The target is Creatinase N-terminal domain-containing protein.

Target sequence: MNDIAIKKRLSRAKEKARNDLAKNGYKIILSDNNIFCFLAVRKREIRMVKVVVGDITVEELRIVREFESPMICTKEIWYRSLHQKDFEIKEIT

Starting binder sequence: EEFEFDVSNFSSERLRRIVRKLKRNFKFIFKNKGAREVVEAVIKAIAENGSDELEDILLYLIAQYQ

Backbone model:
């Protein structure tokens, strides 16, 4: 799979993740950092979301694990595989 | 060097004063780097579009790290 196709799949997956959370009443804040794609805010929770198409690398996972998360924030990886249209969501602690 | 947060679109006078003080002592108040990044992102979002909900969660977040 070439770089253009990977970027397109990732972009579409990010858009779907933002739309899914927005439909559930989350306000979406686009993130400037290289770790999380966006923040989703509702009531007293902040979900920090990284979107992955396929598998996360060991290095990417390490970066997420080492990120010092504030108390009310969850670190979440949303996986979208080639065989599934929905996300598998994992919270990283 | 202090940097200045834009509070012009905040509705809460109390929160404006709190956020203005953050620029002087930001690193001392938020030793958690992740907290600093999240606080900055929320402040920027309020500055851009306003939001009572974001002001509420910002105040709650700041209270966790006083």
């Amino acid at each position: 799979m070439n770089d253009i196709a990977i970027k397109k799949r990732l972009s579409r997956a990010k858009e779907k993740a933002r739309n899914d959370l927005a439909k559930n009443g989350y306000k979406i804040i686009l993130s400037d950092n290289n770790i999380f794609c966006f923040l989703a805010v509702r009531k007293r929770e902040i979900r920090m979301v990284k979107v992955v198409v396929g598998d996360i690398t060991v290095e990417e996972l390490r970066i997420v694990r080492e990120f010092e998360s504030p108390m009310i924030c969850t670190k979440e990886i949303w996986y979208r595989s080639l065989h599934q249209k929905d996300f598998e969501i994992k919270e990283i602690t | 060097e202090e940097f200045e947060f834009d509070v012009s679109n905040f509705s809460s006078e109390r929160l404006r004063r709190i956020v203005r003080k953050l620029k002087r002592n930001f690193k001392f108040i938020f030793k958690n780097k992740g907290a600093r990044e999240v606080v900055e992102a929320v402040i920027k979002a309020i500055a851009e579009n306003g939001s009572d909900e974001l002001e509420d969660i910002l105040l709650y977040l700041i209270a966790q790290y006083q």

Everything reported here, structures and binding outcomes alike, comes out of a computer model; none of it has been measured at the bench.

The first round makes three substitutions in the binder: S11P and N32H, both in loops, and Y60A in helix 3. The combination ranks lower in silico than the starting design, so the template is unchanged. Position 11 has no steady contact with the target either before or after. Asn32 packs against the target's Glu68, and His32 loses that contact. Tyr60 lies against the target's Arg44 and Ile72, whereas Ala60 only grazes Ile72. A likely contributor is size, since alanine has far less surface to offer than tyrosine, but the three changes arrive together and their effects cannot be separated.

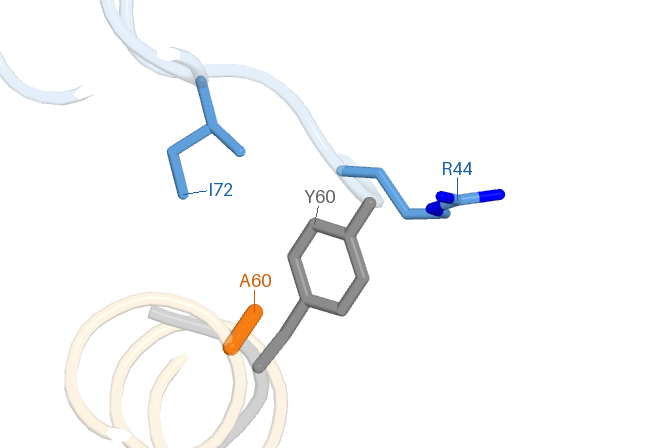
Y60A in the binder, with the old side chain in gray, the new one in orange and the target's Arg44 and Ile72 in blue. These views use one predicted model apiece and draw its polar contacts as dashes; the text counts only contacts that most of the models share.

The second round pairs A41M in helix 2 with S51D in a loop. By the model, this variant is more likely to bind than the starting design, and it becomes the template with both substitutions on board. Ala41 makes only slight contact with the target's Ile29 and Leu39; Met41 packs against Ser31 and Leu39. Ser51 just reaches the target's Lys27, while Asp51 forms a salt bridge with it, and the binder's unchanged Glu53 now forms one too. Opposite charges plausibly help here, though the longer side chain at 41 may matter as much.

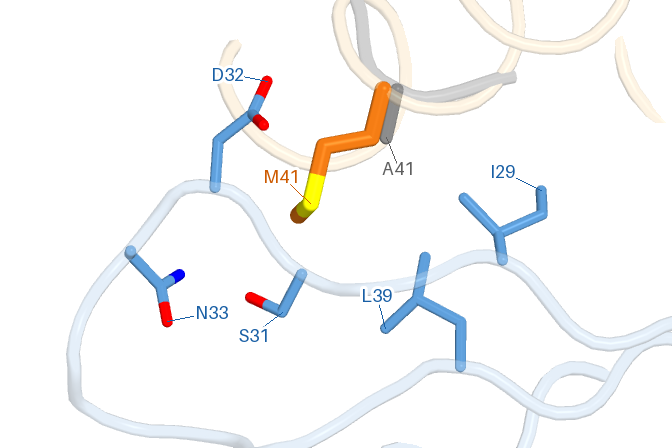
A41M in the binder, shown with the target's Ile29, Ser31, Asp32, Asn33 and Leu39.

Round three combines E37Q and M41T in helix 2 with L54N in helix 3. The result underperforms the template in silico and is set aside. Glu37 hydrogen-bonds to the target's Asn33; Gln37 loses that bond and merely brushes Phe67. Thr41 keeps the contact with Leu39 but gives up Ser31. Leu54 packs on the target's Lys27, Ile29 and Val41, and Asn54 touches all three only lightly. The binder's Ala35 also loses its contact with Pro70. One probable factor is polarity: asparagine is a poor substitute for leucine beside Ile29 and Val41.

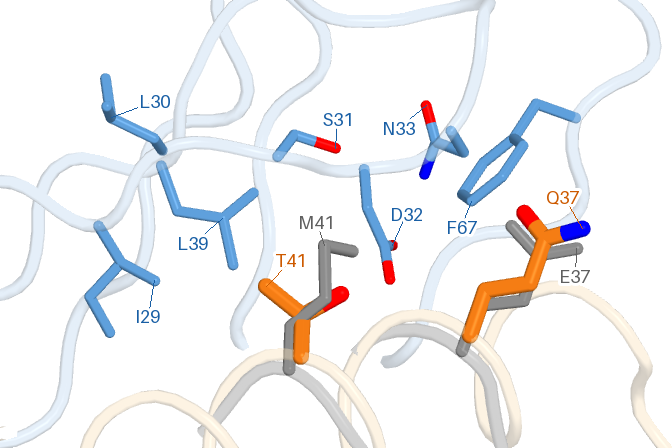
M41T and E37Q in the binder, shown with the target's Ile29, Leu30, Ser31, Asp32, Asn33, Leu39 and Phe67.

In round four both substitutions fall in helix 3: I57V and Y60G. They are computed to be unfavorable as a pair, and the template stays put. Ile57 packs on five target residues, Val41, Arg44, Glu45, Ile46 and Ile72; Val57 retains only Val41 and Ile46. Tyr60 covers Arg44 and Ile72, and Gly60 has little more than a light touch on Arg44. Both new residues are smaller than the old ones, which probably accounts for the thinner contact, but the round does not say which loss costs more.

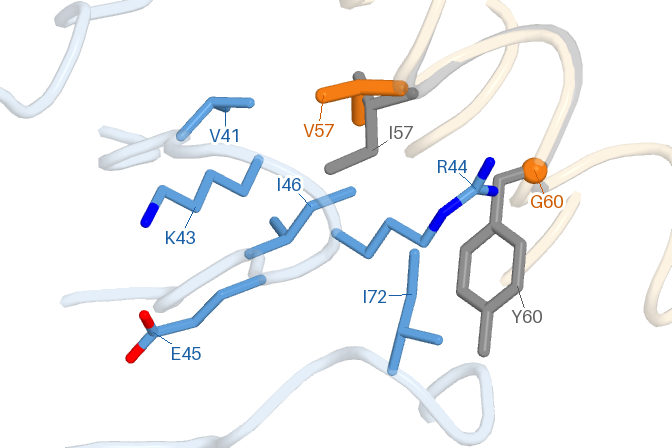
I57V and Y60G in the binder, shown with the target's Val41, Lys43, Arg44, Glu45, Ile46 and Ile72.

Round five goes the other way in size, with M41Y in helix 2 and Y60W in helix 3. This pair, too, ranks lower than the template and is not carried forward. At the substituted positions nothing is lost: Tyr41 still packs on the target's Ser31 and Leu39, and Trp60 keeps Arg44 and Ile72 while adding Ile46. The losses are at unchanged binder residues. Lys44 drops its salt bridge with Asp32, Glu53 drops its hydrogen bond to the backbone of Lys43, and Ile57 trades Arg44 for Arg42. Perhaps the bulky rings displace their neighbors.

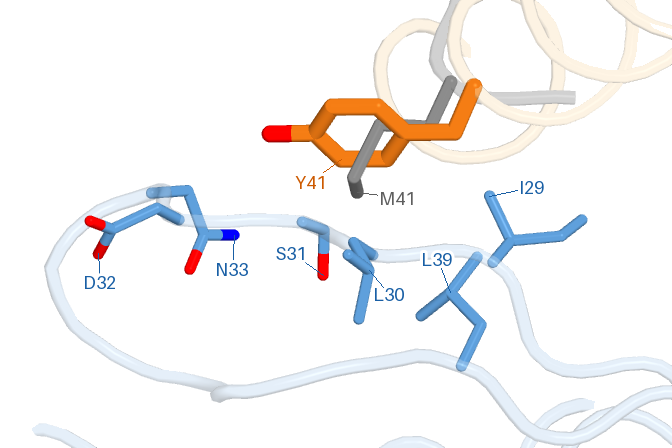
M41Y in the binder, shown with the target's Ile29, Leu30, Ser31, Asp32, Asn33 and Leu39.

Round six brings A35S in helix 2 together with Y60A and Q64E in helix 3. The model rates this variant more likely to bind than the template, which it replaces, so all three substitutions are kept. Ser35 packs on the target's Pro70 just as Ala35 does. Ala60 again gives up Arg44 and only skims Ile72. The clear gain is at 64: glutamine has no steady contact, whereas Glu64 packs on Pro70 and Met71 and hydrogen-bonds to the backbone of Met71. That new contact may outweigh what is lost at 60, although no variant tests Q64E alone.

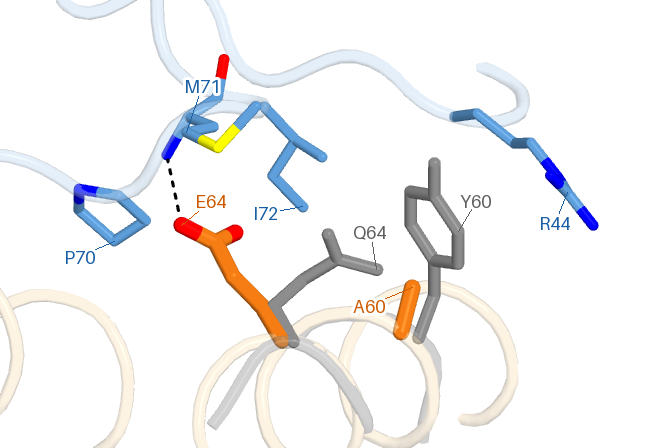
Q64E and Y60A in the binder, shown with the target's Arg44, Pro70, Met71 and Ile72.

Round seven substitutes E13P in helix 1, N32H in a loop and E37Q in helix 2. It ranks far lower in silico, and the template holds. Position 13 has no steady contact with the target in either form. His32 keeps only a faint touch on Glu68, but Gln37 preserves the hydrogen bond to Asn33. Elsewhere, the binder's Tyr65 comes away from Pro70, while Asp51 and Leu54 now pack on Lys27. These shifts look modest for so large a drop. Proline generally fits poorly inside a helix, so E13P may harm the binder's own fold, but that is an inference.

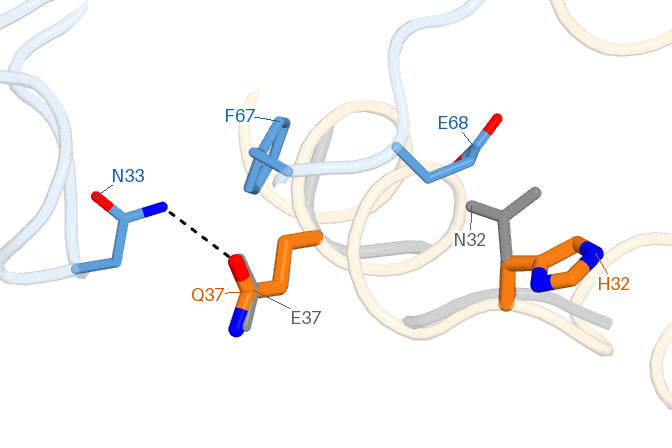
E37Q and N32H in the binder, shown with the target's Asn33, Phe67 and Glu68.

For round eight the substitutions are V42I in helix 2 and Y65V in helix 3. Together they are computed to be unfavorable, leaving the template as it was. Residue 42 is a minor contact in both forms: valine grazes the target's Ile29 and Ile46, isoleucine grazes Ile29, Leu39 and Val41. Tyr65 packs on Pro70, and Val65 has no steady contact at all. The binder's Ser35 and Val38 lose Pro70 as well, while Asp51, Glu53 and Leu54 gain packing on Lys27. Valine, smaller and without an aromatic ring, probably offers Pro70 too little surface.

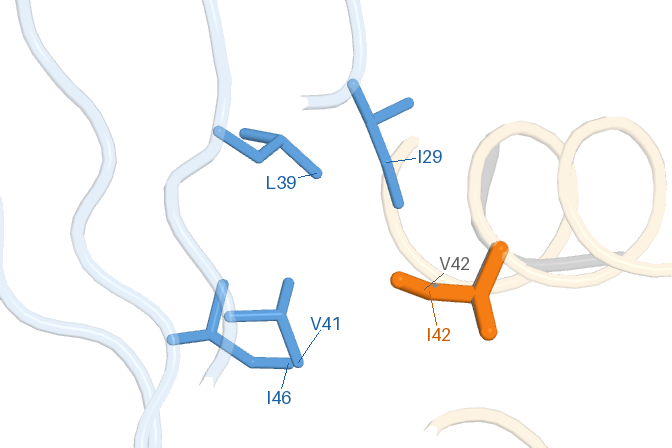
V42I in the binder, shown with the target's Ile29, Leu39, Val41 and Ile46.

Round nine changes K23L in helix 1 and L59D in helix 3. By the model, the pair is far less likely to bind than the template, and neither substitution is retained. Neither position has a steady contact with the target, before or after. The binder's Asn32 does lose Glu68 and Ile57 loses Ile72, yet Asp51, Glu53 and Leu54 all gain packing on Lys27. The contacts therefore give no direct account of the drop. Exchanging a greasy leucine for a charged aspartate might disturb the binder itself, but nothing here confirms it.

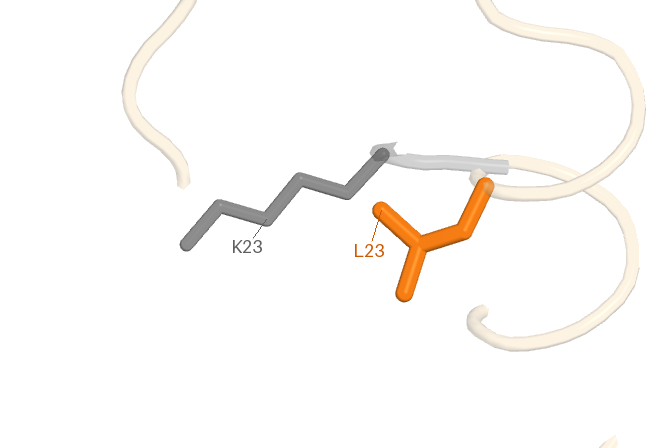
K23L, with the old binder laid onto the new pose; no target residue is close enough to be drawn.

Round ten makes I18L in helix 1 along with E37Q and V39I in helix 2. The variant underperforms the template in silico and goes no further. Positions 18 and 39 have no steady contact with the target in any form, and Gln37 keeps the hydrogen bond to Asn33. Tyr65 loses its packing on Pro70, while Asp51, Glu53 and Leu54 pack on Lys27. Apart from that one loss, the contacts do not explain the lower rank.

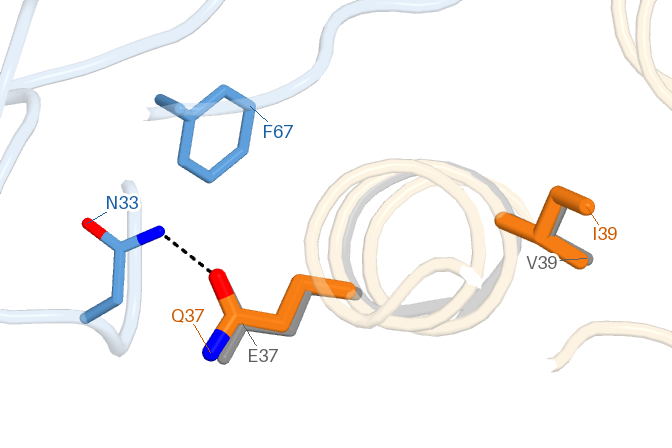
E37Q and V39I in the binder, shown with the target's Asn33 and Phe67.

Round eleven combines G34F in helix 2 with E53R and E64D in helix 3. It ranks far below the template, which remains in place. The model finds no placement it trusts for this variant, so the new contacts cannot be read. In the template, Gly34 lightly touches the target's Phe67 and Glu68, Glu53 hydrogen-bonds to the backbone of Lys43, and Glu64 packs on Pro70 and Met71 and hydrogen-bonds to the backbone of Met71. Phenylalanine is much larger than glycine and may not fit at 34, but the other two changes are equally open to suspicion.

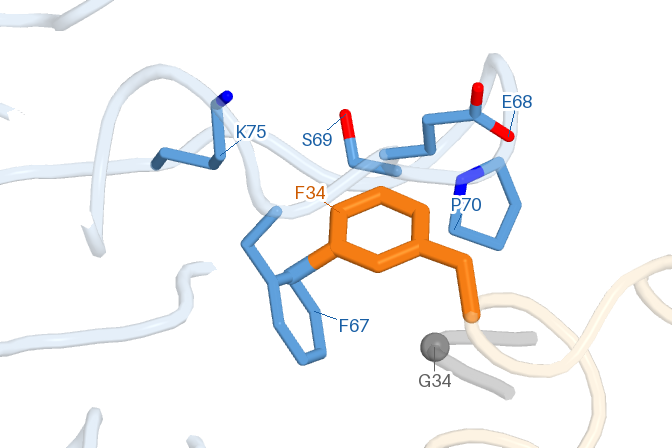
G34F in the binder, shown with the target's Phe67, Glu68, Ser69, Pro70 and Lys75.

Round twelve takes N32Q in a loop, G34M in helix 2 and L61N in helix 3. The trio is computed to be strongly unfavorable, so the template carries on unaltered. Once more the predicted arrangement is too uncertain to interpret. What the template has at stake is clearer: Asn32 packs on the target's Glu68, Gly34 grazes Phe67 and Glu68, and Leu61 packs on Ile46, Pro70 and Ile72. Placing polar asparagine against that largely nonpolar trio is a plausible part of the problem.

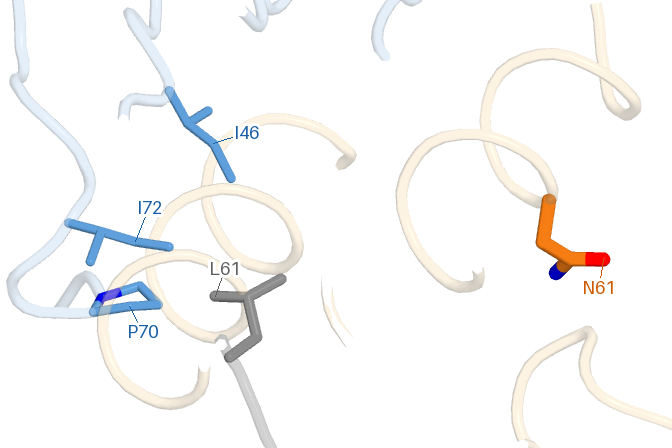
L61N, with the variant laid onto the earlier design's pose, shown with the target's Ile46, Pro70 and Ile72.

In round thirteen the substitutions are M41I and K44Y in helix 2 and D51H in a loop. This variant is far less likely to bind, by the model, and the template survives. No dependable pose emerges here either. In the template, Met41 packs on the target's Ser31, Asp32 and Leu39, Lys44 forms a salt bridge with Asp32, and Asp51 forms one with Lys27. Tyrosine cannot supply lysine's positive charge, nor histidine aspartate's negative one, so the loss of both charge pairs is a reasonable suspect.

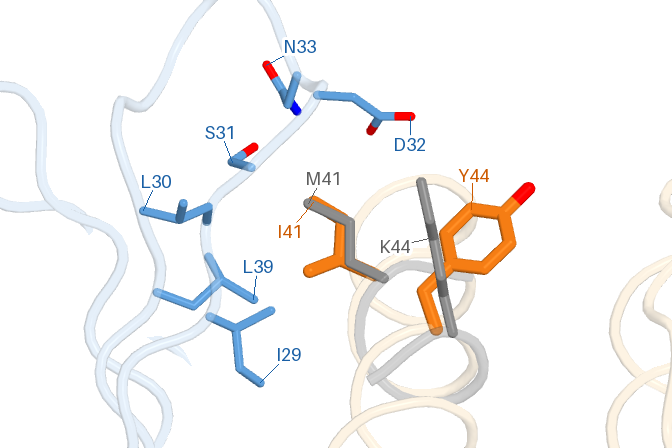
M41I and K44Y in the binder, shown with the target's Ile29, Leu30, Ser31, Asp32, Asn33 and Leu39.

Round fourteen introduces S8E in a loop, E37Q in helix 2 and I57A in helix 3. It ranks lower than the template and is dropped. Position 8 has no steady contact in either form, and Gln37 again holds the hydrogen bond to Asn33. Ile57 packs on the target's Val41, Arg44, Ile46 and Ile72, but Ala57 only brushes Val41, Lys43 and Ile72. Tyr65 also leaves Pro70, while Asp51 and Leu54 gain Lys27 and Ala60 gains Arg44. The small alanine side chain probably leaves the surface around 57 poorly covered.

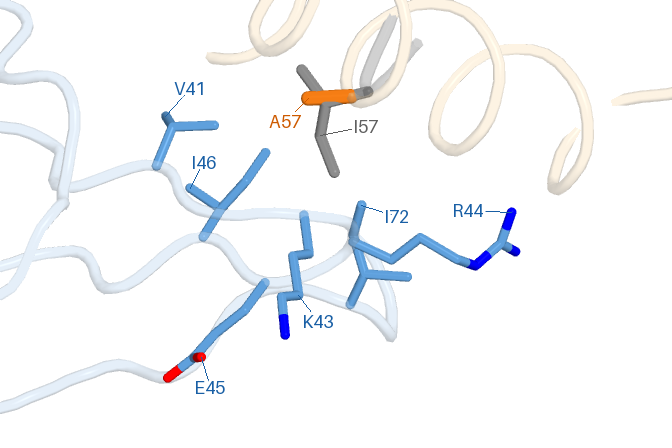
I57A in the binder, shown with the target's Val41, Lys43, Arg44, Glu45, Ile46 and Ile72.

Round fifteen brings V38I in helix 2, D51H in a loop and I57F in helix 3. Against the template it does far worse in silico, and none of the three is adopted. Val38 packs on the target's Phe67, Pro70 and Cys73; Ile38 keeps Phe67 but exchanges the others for Leu39 and Met48. His51 barely reaches Lys27, and its salt bridge is gone. Phe57 holds Ile46 and Ile72 but not Val41 or Arg44. Leu61, itself unchanged, loses Ile46, Pro70 and Ile72, while Leu54 gains Ile29 and Ala60 gains Arg44. The larger side chains at 38 and 57 may force this rearrangement.

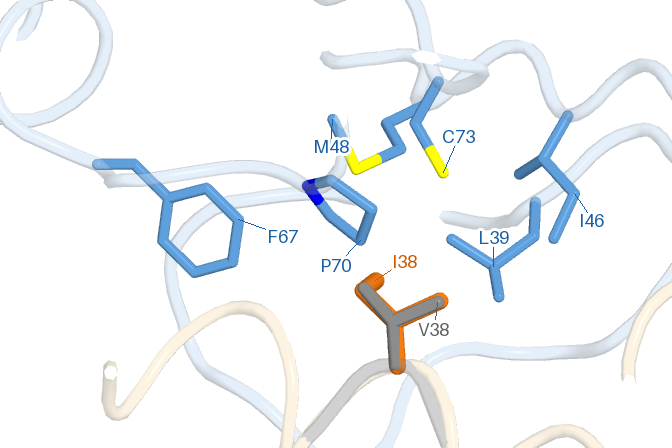
V38I in the binder, shown with the target's Leu39, Ile46, Met48, Phe67, Pro70 and Cys73.

Round sixteen sets V38Y in helix 2 beside I57E in helix 3. The pair is computed to be highly unfavorable, and the template is kept. The model cannot place this variant with confidence, so only the template's contacts can be discussed: Val38 on the target's Phe67, Pro70 and Cys73, and Ile57 on Val41, Arg44, Ile46 and Ile72. A charged glutamate is ill suited to the nonpolar residues around 57, which may explain part of the drop; the share due to tyrosine is unknown.

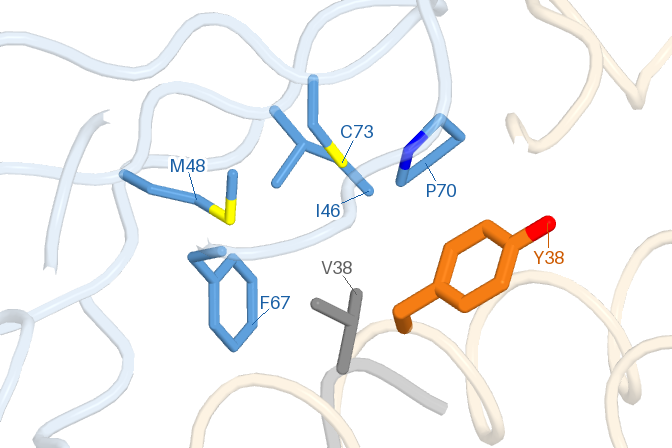
V38Y in the binder, shown with the target's Ile46, Met48, Phe67, Pro70 and Cys73.

Round seventeen joins V38P in helix 2 to L61I in helix 3. The variant ranks far lower than the template and is rejected. Pro38 keeps Phe67, Pro70 and Cys73 and even adds Met48, but Ile61 retains only Ile72 of Leu61's three partners. The whole binder shifts on the target: Asn32 loses Glu68, Ser35 exchanges Pro70 for Phe67, and Ile57 loses Arg44, while Glu37 packs on Asn33 and Val42 on Ile29. Proline's poor fit within a helix may underlie the shift, though L61I could contribute.

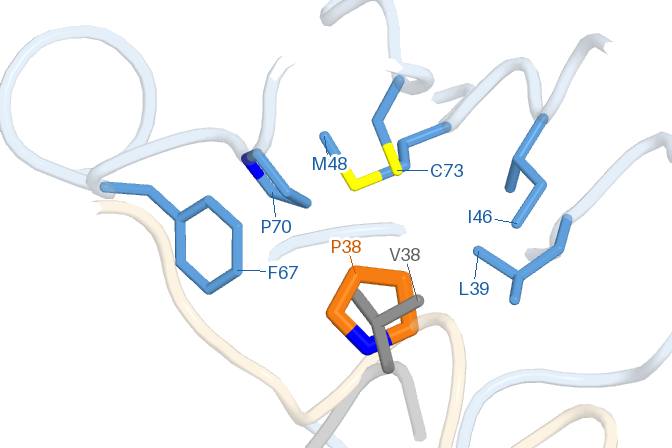
V38P in the binder, shown with the target's Leu39, Ile46, Met48, Phe67, Pro70 and Cys73.

The best design is therefore the one from round six, which carries A35S, A41M, S51D, Y60A and Q64E and is predicted to be a far better binder than the starting design.

Final binder sequence: EEFEFDVSNFSSERLRRIVRKLKRNFKFIFKNKGSREVVEMVIKAIAENGDDELEDILLALIAEYQ

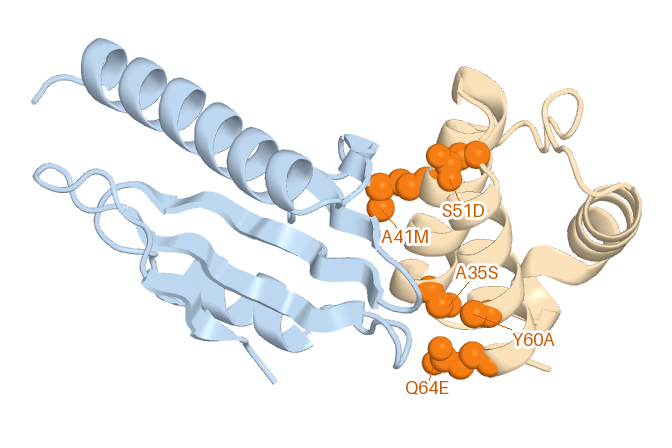
The whole final complex, with the target in pale blue, the binder in pale orange and the side chains that differ from the start as orange spheres.

What does this target want from a binder, as far as the predictions go? First, a well-fitted nonpolar face. Val38, Ile57, Leu61 and Tyr65 together cover the target's Val41, Ile46, Phe67, Pro70, Ile72 and Cys73. Every replacement tried at these four positions sits in a lower-ranked variant, including gentle ones such as I57V and L61I. The predictions favor keeping these side chains as they are, and avoiding polar or charged ones there. Position 41 belongs with this group: methionine arrives in a gain, while threonine, tyrosine and isoleucine all appear in losses.

Second, matched charges and hydrogen bonds around the rim. The predictions favor an acid at 51 for the target's Lys27, a lysine at 44 for Asp32, and glutamates at 53 and 64 for the backbones of Lys43 and Met71. Asn32 is also worth keeping, since neither histidine nor glutamine appears in a better variant.

Some positions remain open. E37Q usually preserves the hydrogen bond to Asn33, yet appears only in lower-ranked combinations, so its own effect is unknown. Ala60 occurs in one loss and one gain, which suggests that a large side chain there is not essential. Glycine at 34 looks safer than phenylalanine or methionine, and proline within a helix is best avoided, but these cautions also rest on combined changes.

Finally, new contacts alone do not promise a better rank: extra packing on Lys27 accompanies several of the losses. Because nearly every lesson here comes from substitutions made together, testing them singly is the natural next step.